Interviewer: How does a nanobody grip a sheet of exposed aromatic rings while satisfying the polar groups around them? That is the problem at this site on a human CUB domain-containing protein.

The target sequence is: PFATAPSDCGGHYTDEYGRIFNYAGPKTECVWIIELNPGEIVTVAIPDLKGFACGKEYVEVLDGPPGSESLDRICKAFSTFYYSSSNIITIKYSREPSHPPTFFEIYYFVDAWSTH

The starting nanobody is: DVQLVESGGGLVQPGGSLRLSCAASGFTSVESTMGWFRQAPGKEREFIGAIILVFDFPYYADSEQGRFTISRDNSKNTLYLQMNSLRPEDTAVYYCAKSEGLTSRLARPEAYDYWGQGTLVTVSS

Modelled complex:
């Protein structure tokens, strides 16, 4: 868990719940893949994207592995939830090279409502 | 087994404040959601707000934002509801609820596995 905390640009998460913090370094595109057990549904919760510069940076939530259908591409969020259709969801952060990264914290978890 | 006990209800005048408590005991886990609901006479149970414990992530019904605040005491496994600027229409039995696991269905009573017996709040002149 500590090796994937805030300094990495992307990662692959398999715990049943976790926190994703934005990367603060020079890379402008970061991809986090959340992969739970087959049959589980991933819920992503975004408390806010305070301070995001719309037009210069965004978060995108994909329903599946990279390249999958986009659920939303956002620069504003306020207690917002996204749900996967399978056991995989992808979080992408992108910014213009001239714009410094903005901090965010995103949560994910297996939703008890969706389990058998 | 998990037990929830609400306290702090009573009679209060319009414009007053009241703080409700919900003590959780038994086998409890922070990988869970706890919430507050209320039921006024003749009305359906209404969601007030909830918190996803492990993330300390609160979520409120839109209608209650600003007057009611959910907080907790991490050391005592206790959830609080601070209610300010109370109105006669806030008169209800207030219930604390807890889910077995993590849920995004915060406003759905069906997502909660454990319920307290409730505490009565009466707002009247």
């Amino acid at each position: 868990p500590f090796a994937t905390a805030p300094s990495d640009c992307g990662g692959h998460y398999t715990d049943e719940y976790g926190r994703i913090f934005n990367y603060a370094g020079p890379k402008t595109e970061c991809v986090w893949i959340i992969e739970l057990n087959p049959g589980e549904i991933v819920t992503v919760a975004i408390p806010d994207l305070k301070g995001f510069a719309c037009g210069k940076e965004y978060v995108e939530v994909l329903d599946g592995p990279p390249g999958s259908e986009s659920l939303d591409r956002i620069c504003k969020a306020f207690s917002t939830f996204y749900y996967s259709s399978s056991n995989i969801i992808t979080i992408k952060y992108s910014r213009e090279p001239s714009h410094p990264p903005t901090f965010f914290e995103i949560y994910y978890f297996v939703d008890a409502w969706s389990t058998h | 087994d998990v037990q929830l006990v609400e306290s702090g209800g009573g009679l209060v005048q319009p414009g007053g404040s009241l703080r409700l408590s919900c003590a959780a005991s038994g086998f409890t886990s922070v990988e869970s959601t706890m919430g507050w609901f209320r039921q006024a006479p003749g009305k359906e149970r209404e969601f007030i707000g909830a918190i996803i414990l492990v993330f300390d992530f609160p979520y409120y019904a839109d209608s209650e934002q600003g007057r009611f605040t959910i907080s907790r005491d991490n050391s005592k496994n206790t959830l609080y509801l601070q209610m300010n600027s109370l109105r006669p229409e806030d008169t209800a039995v207030y219930y604390c609820a807890k889910s077995e696991g993590l849920t995004s269905r915060l406003a759905r009573p069906e997502a909660y596995d454990y319920w307290g017996q409730g505490t009565l709040v009466t707002v009247s002149s």

Designer: Every structure and effect here comes from computational prediction, with no binding measured. Numbering runs sequentially along each chain, not by an antibody scheme. At the start, the binder's CDR2 loop lays Phe55 and Phe57 across the sheet, CDR1 touches target Tyr17, and CDR3 meets target Asp111 and Trp113.

Interviewer: What do Glu110Ser and Ala111Leu do in the binder's CDR3?

Designer: Predicted affinity is about the same, so the starting design stays. Ser110 gives up the glutamate's contact with target Trp113, while Leu111 touches that ring as alanine does. A loss and a gain may cancel, or both may matter little.

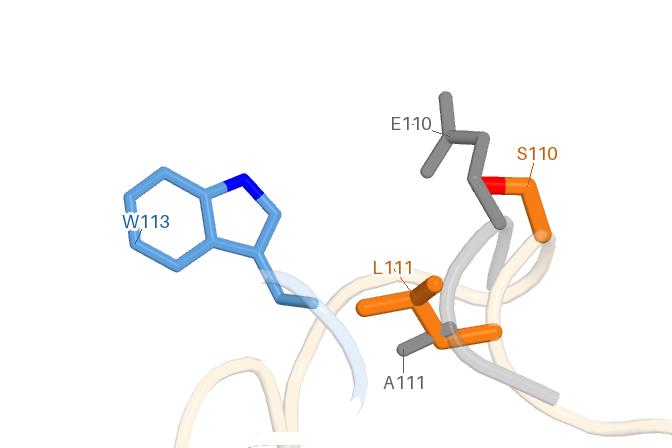
Glu110Ser and Ala111Leu beside target Trp113, with old side chains gray, new ones orange and target residues blue. In every panel, a dashed line is a polar contact in that particular model; the text counts only contacts that most of the models share.

Interviewer: And Val30Asp with Glu31Lys, in CDR1?

Designer: This design is predicted to bind about as well, and neither substitution is kept. Lys31 still lies against target Tyr17 but trades the hydrogen bond to it for a salt bridge with target Glu16, perhaps an even exchange. Position 30 has no lasting contact either way.

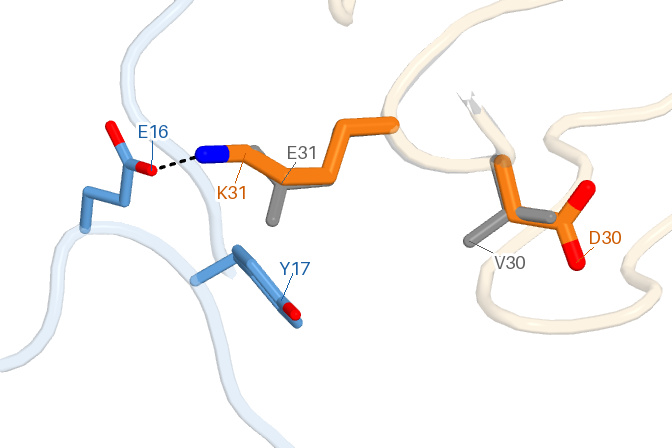
Val30Asp and Glu31Lys with target Glu16 and Tyr17.

Interviewer: What about Met34Glu, Pro58Thr and Ala111Val, one in each loop?

Designer: Together they are expected to help, and this becomes the best design so far. Where Pro58 only grazes target Ser79, Thr58 makes a backbone hydrogen bond to it, plausibly because removing proline frees the backbone. Binder Tyr59 also gains contact with target Phe81. Val111 stays against target Trp113, and position 34 remains off the interface.

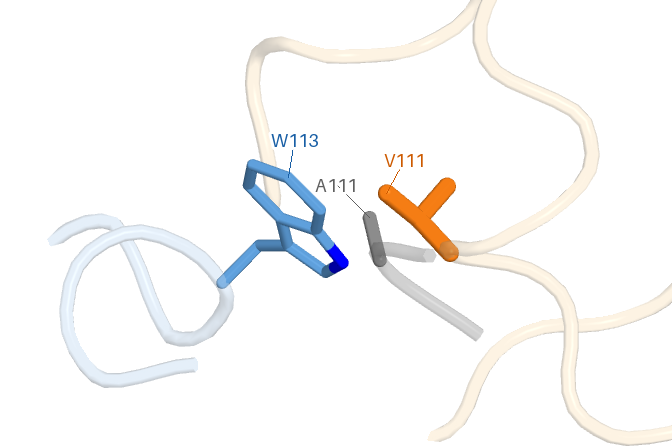
Ala111Val beside target Trp113.

Interviewer: From there, how do Glu31Trp and Val111Leu fare?

Designer: The design is predicted to bind far more weakly. Trp31 reaches target Phe2 but loses the hydrogen bond to target Tyr17, and binder Val54, Phe55 and Leu102 all come away from that tyrosine. Leu111 keeps its contact with target Trp113, so I suspect the bulky indole, though it is not tested alone.

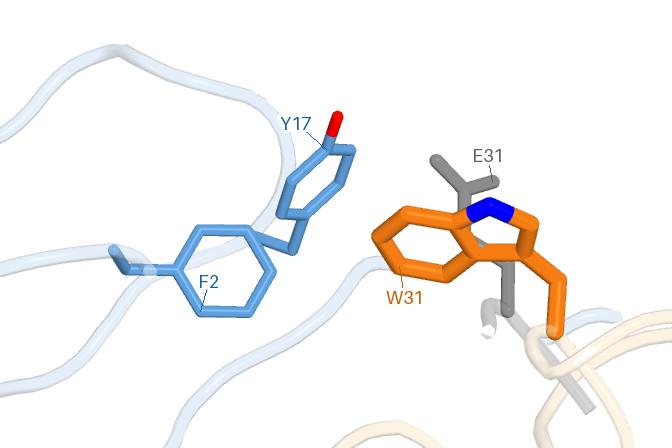
Glu31Trp with target Phe2 and Tyr17.

Interviewer: Suppose CDR3 takes Arg105Phe and Val111Phe.

Designer: Predicted affinity is lower. Both rings meet target Trp113, as the old side chains do, and Phe105 also touches target Asp111. Over in CDR2, however, Thr58 and Tyr59 lose their hold on target Ser79. Accommodating the rings at one edge may shift the other.

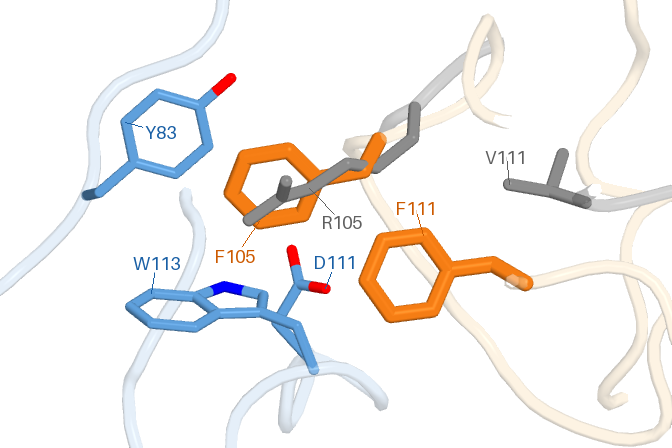
Arg105Phe and Val111Phe with target Tyr83, Asp111 and Trp113.

Interviewer: What happens with Phe57Gln and Ser104Tyr?

Designer: They are expected to hurt badly. In the best design so far, Phe57 rests among target Ala45, Pro47, Ser79, Phe81 and Tyr107, while Ser104 in CDR3 hydrogen-bonds to target Tyr83 and Asp111. The new design cannot be placed reliably, so its contacts explain nothing. Losing a hydrophobic anchor and crowding a small site are both plausible causes.

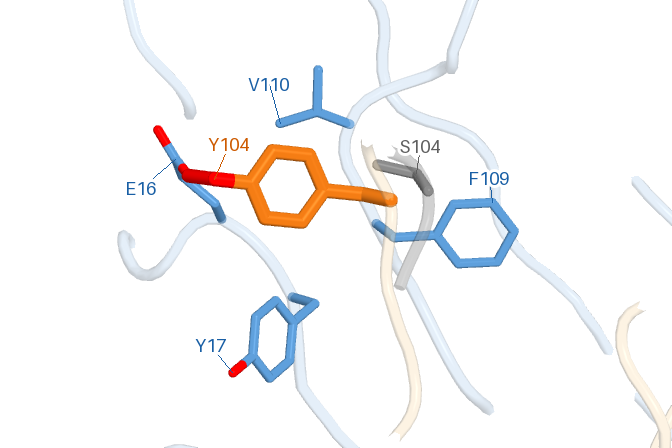
Ser104Tyr, with the old binder overlaid on the new pose, and target Glu16, Tyr17, Phe109 and Val110.

Interviewer: And Val54Phe with Ser104Met?

Designer: That is expected to be a much weaker binder. Phe54 keeps valine's contacts with target Tyr17 and Arg19. Met104 reaches further, to target Thr43 and Phe109, but loses serine's side-chain hydrogen bonds to target Tyr83 and Asp111. Binder Ile52 also leaves target Phe81 and Phe109. The added nonpolar contact apparently cannot repay these losses.

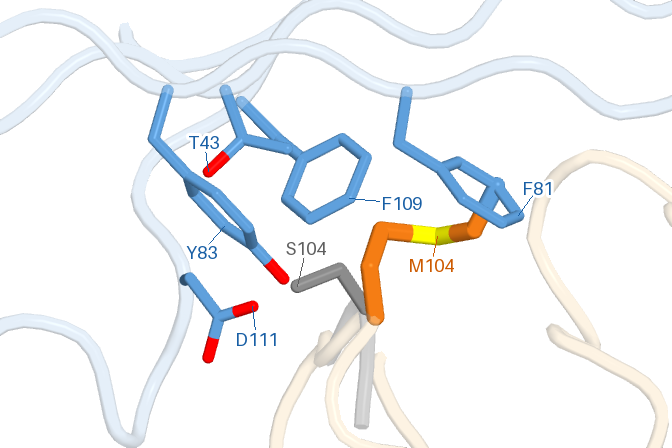
Ser104Met among target Thr43, Phe81, Tyr83, Phe109 and Asp111.

Interviewer: How about Leu102Tyr, Thr103Ser and Ser104Phe, side by side in CDR3?

Designer: Predicted affinity is far lower. Tyr102 retains leucine's contacts with target Tyr17, Phe109 and Ala112, and Ser103 still hydrogen-bonds to target Asp111. Phe104 keeps the backbone bond to that aspartate but has no hydroxyl to offer it or target Tyr83. Position 104 is again a suspect, although its neighbors may share the blame.

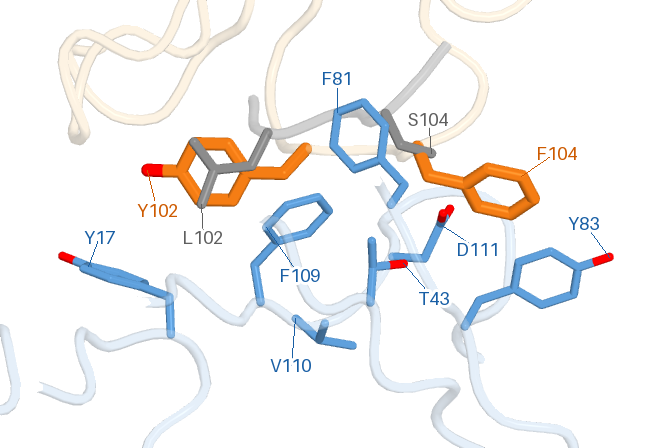
Leu102Tyr and Ser104Phe with target Tyr17, Phe81, Tyr83, Phe109 and Asp111.

Interviewer: What if Glu34Met and Val111Ala restore those starting residues?

Designer: The design is predicted to bind worse. Position 34 still makes no stable contact, and Ala111 still touches target Trp113. Elsewhere, binder Ile52 and Tyr59 lose target Phe81, and Ser104 loses its bond to target Tyr83. Since Thr58 remains, Glu34, Val111 or both appear to contribute to the earlier gain, perhaps by positioning the loops.

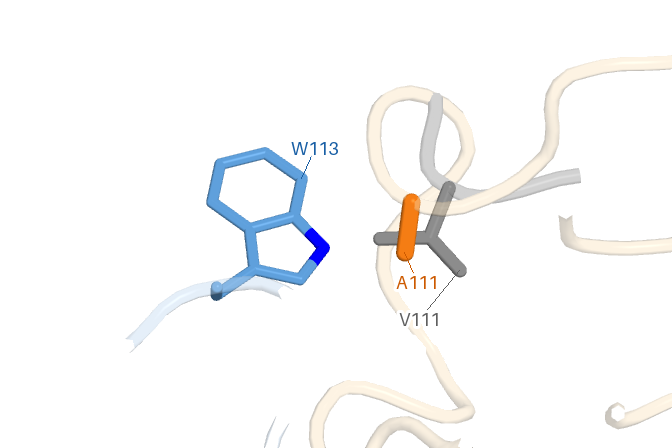
Val111Ala beside target Trp113.

Interviewer: What comes of Phe57Trp, Tyr59Ser and Ser104Lys?

Designer: They are expected to hurt greatly. The old Phe57 and Tyr59 both cover target Ser79 and Phe81, and Ser104 bonds to target Tyr83 and Asp111. The new pose is too uncertain to read, so I cannot say whether lysine pairs with that aspartate or which substitution costs most.

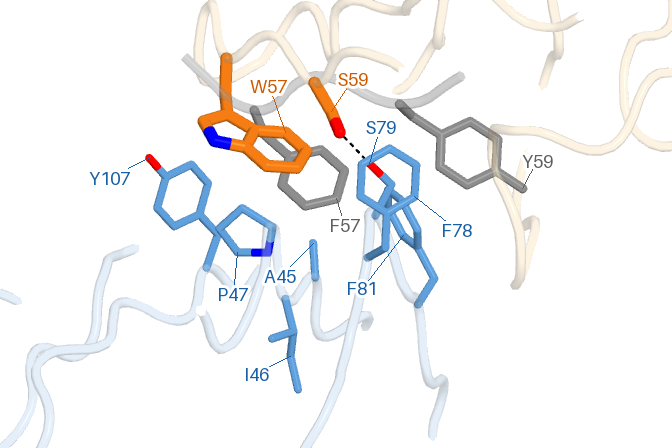
Phe57Trp and Tyr59Ser with target Pro47, Phe78, Ser79, Phe81 and Tyr107.

Interviewer: Consider Glu31Tyr, Thr58Pro and Leu102Tyr.

Designer: This design is predicted to bind much worse. Both tyrosines preserve the old contacts, including those with target Tyr17. Pro58, though, loses the backbone bond to target Ser79, and neighboring Phe57 slips from target Ala45 and Ser79. Binder Phe55 also leaves target Tyr17. That fits a cost for proline, without clearing the tyrosines.

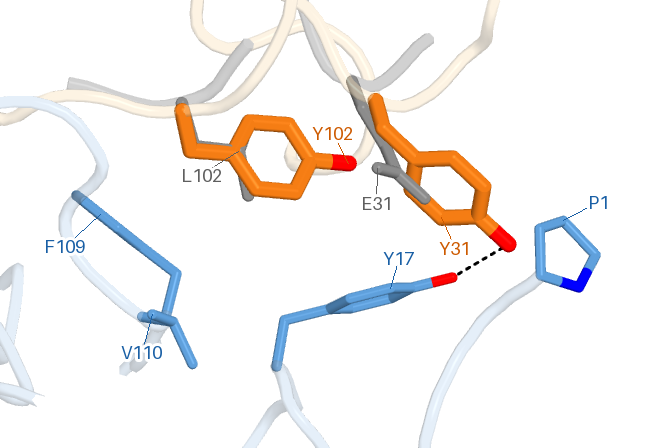
Glu31Tyr and Leu102Tyr with target Pro1, Tyr17, Phe109 and Val110.

Interviewer: And Phe55Met with Thr58Asn, in CDR2?

Designer: Predicted affinity is much lower. Met55 holds target Tyr107 and Phe109, adding a backbone bond to the former, but lacks the ring's contacts with target Tyr17 and Arg19. A flexible chain probably covers this patch less well. Asn58 hardly reaches target Ser79, so merely avoiding proline does not guarantee that hydrogen bond.

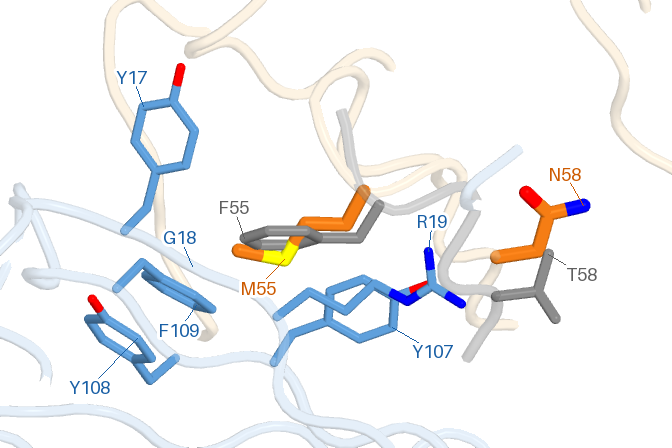
Phe55Met and Thr58Asn with target Tyr17, Arg19, Tyr107 and Phe109.

Interviewer: What is the effect of Val54Ile, Thr103Ser and Val111Ala?

Designer: The result is expected to be a far weaker binder. Ile54 gains target Phe2 but loses the backbone bond to target Arg19. Ser103 moves its hydrogen bond from target Asp111 to Trp113, which binder Ala111 still touches. Even conservative substitutions, it seems, can together misalign polar contacts.

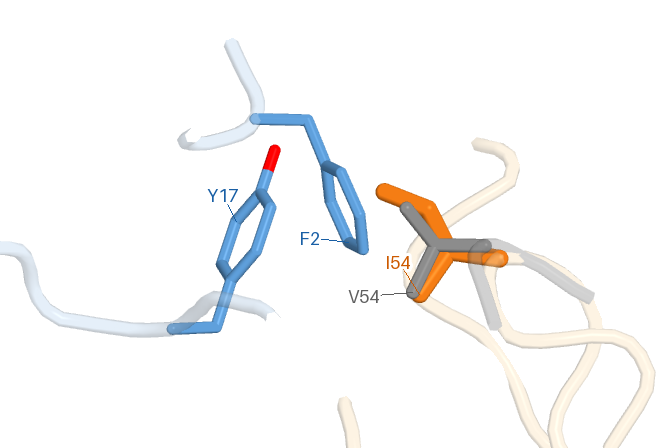
Val54Ile with target Phe2 and Tyr17.

Interviewer: How do Leu53Val in CDR2 and Ser99Thr in CDR3 compare?

Designer: The design is predicted to bind more tightly and becomes the best design so far. Neither position touches the target consistently, before or after, so contacts do not explain the gain. Both new residues are beta-branched and might steady their loops.

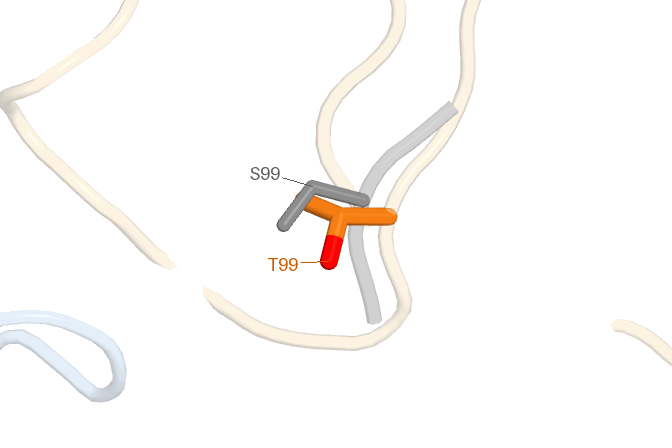
Ser99Thr, with no target residue near enough to draw.

Interviewer: And Val30Asp in CDR1 with Asp56Asn in CDR2?

Designer: Predicted affinity is slightly higher, and both are carried forward. Old and new residues alike lack lasting target contacts, leaving the cause unclear. The earlier design with Val30Asp has a different partner and background, so it does not settle which substitution helps.

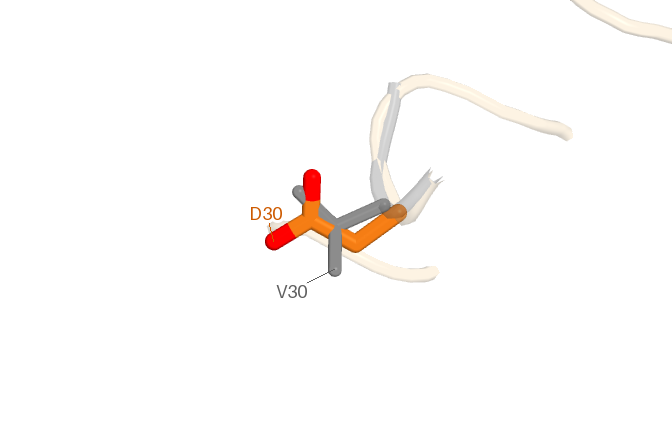
Val30Asp, with no target residue within drawing range.

Interviewer: What about Ile52Phe, Phe55Tyr and Arg105Lys?

Designer: They are expected to hurt. Phe52 keeps target Phe81 and Phe109, Tyr55 adds hydrogen bonds to the target backbone at Gly18 and Tyr108, and Lys105 gains a salt bridge with target Asp111. Yet position 55 loses target Phe109, and Thr58 loses its bond to target Ser79. The new polar contacts may not cover those losses and the cost of shedding water.

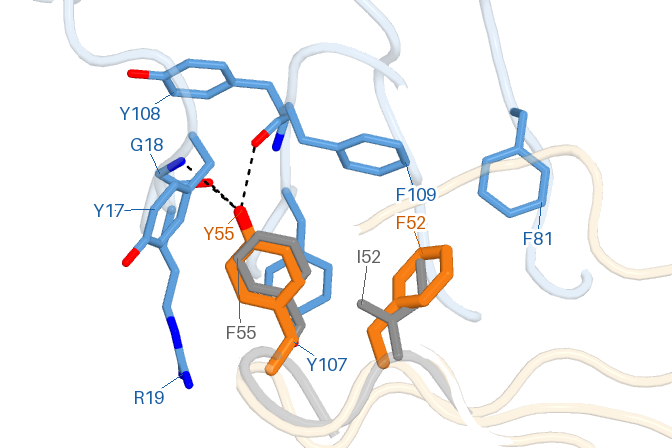
Ile52Phe and Phe55Tyr with target Tyr17, Gly18, Arg19, Phe81, Tyr107, Tyr108 and Phe109.

Interviewer: And Val53Leu, Val54Leu and Phe57Ile, all in CDR2?

Designer: The design is predicted to bind far more weakly. Ile57 retains target Pro47 and Tyr107 but loses target Ala45, Ile46, Ser79 and Phe81, suggesting it cannot fill the ring's place. Leu54 touches target Tyr17 but drops the backbone bond to target Arg19. Leu53, still off the interface, undoes part of a favorable pair.

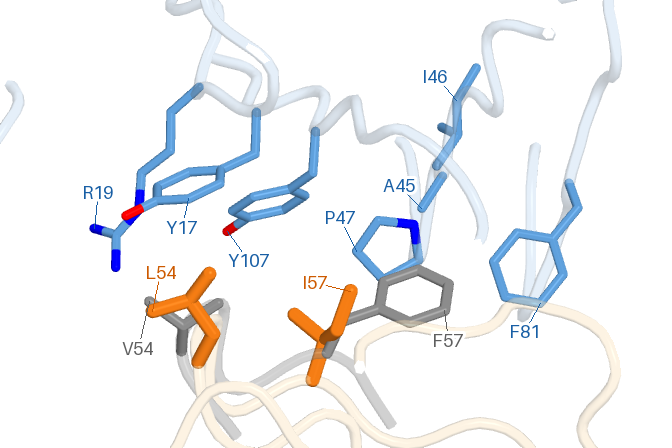
Val54Leu and Phe57Ile with target Tyr17, Arg19, Ala45, Ile46, Pro47, Phe81 and Tyr107.

Interviewer: Which design is best overall?

Designer: The one carrying Val30Asp, Met34Glu, Leu53Val, Asp56Asn, Pro58Thr, Ser99Thr and Ala111Val. It is predicted to bind far better than the start, with a confidently modelled interface.

Its sequence is: DVQLVESGGGLVQPGGSLRLSCAASGFTSDESTEGWFRQAPGKEREFIGAIIVVFNFTYYADSEQGRFTISRDNSKNTLYLQMNSLRPEDTAVYYCAKTEGLTSRLARPEVYDYWGQGTLVTVSS

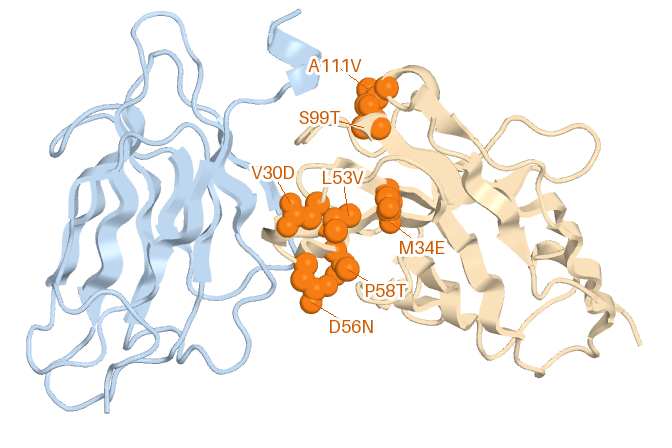
The whole final complex, with the target pale blue, the binder pale orange and side chains that differ from the start as orange spheres.

Interviewer: So what does this target want from a binder?

Designer: The predictions favor phenylalanines at binder positions 55 and 57 covering the aromatic sheet, supported by Ile52, Tyr59 and Leu102. Around them they favor well-placed hydrogen bonds: Glu31 to target Tyr17, backbone bonds from Val54 and Thr58 to target Arg19 and Ser79, and the small hydroxyl residues Thr103 and Ser104 to target Asp111. Arg105 and a modest hydrophobic residue such as Val111 suit target Trp113, and loop positions off the interface are worth varying.

Because the substitutions come in groups, single-position lessons are inferences. Still, every design with a larger residue at 104 is predicted to bind far worse. The predictions also disfavor designs that replace either central phenylalanine, put an aromatic ring at 31, or add bulk at the expense of existing hydrogen bonds.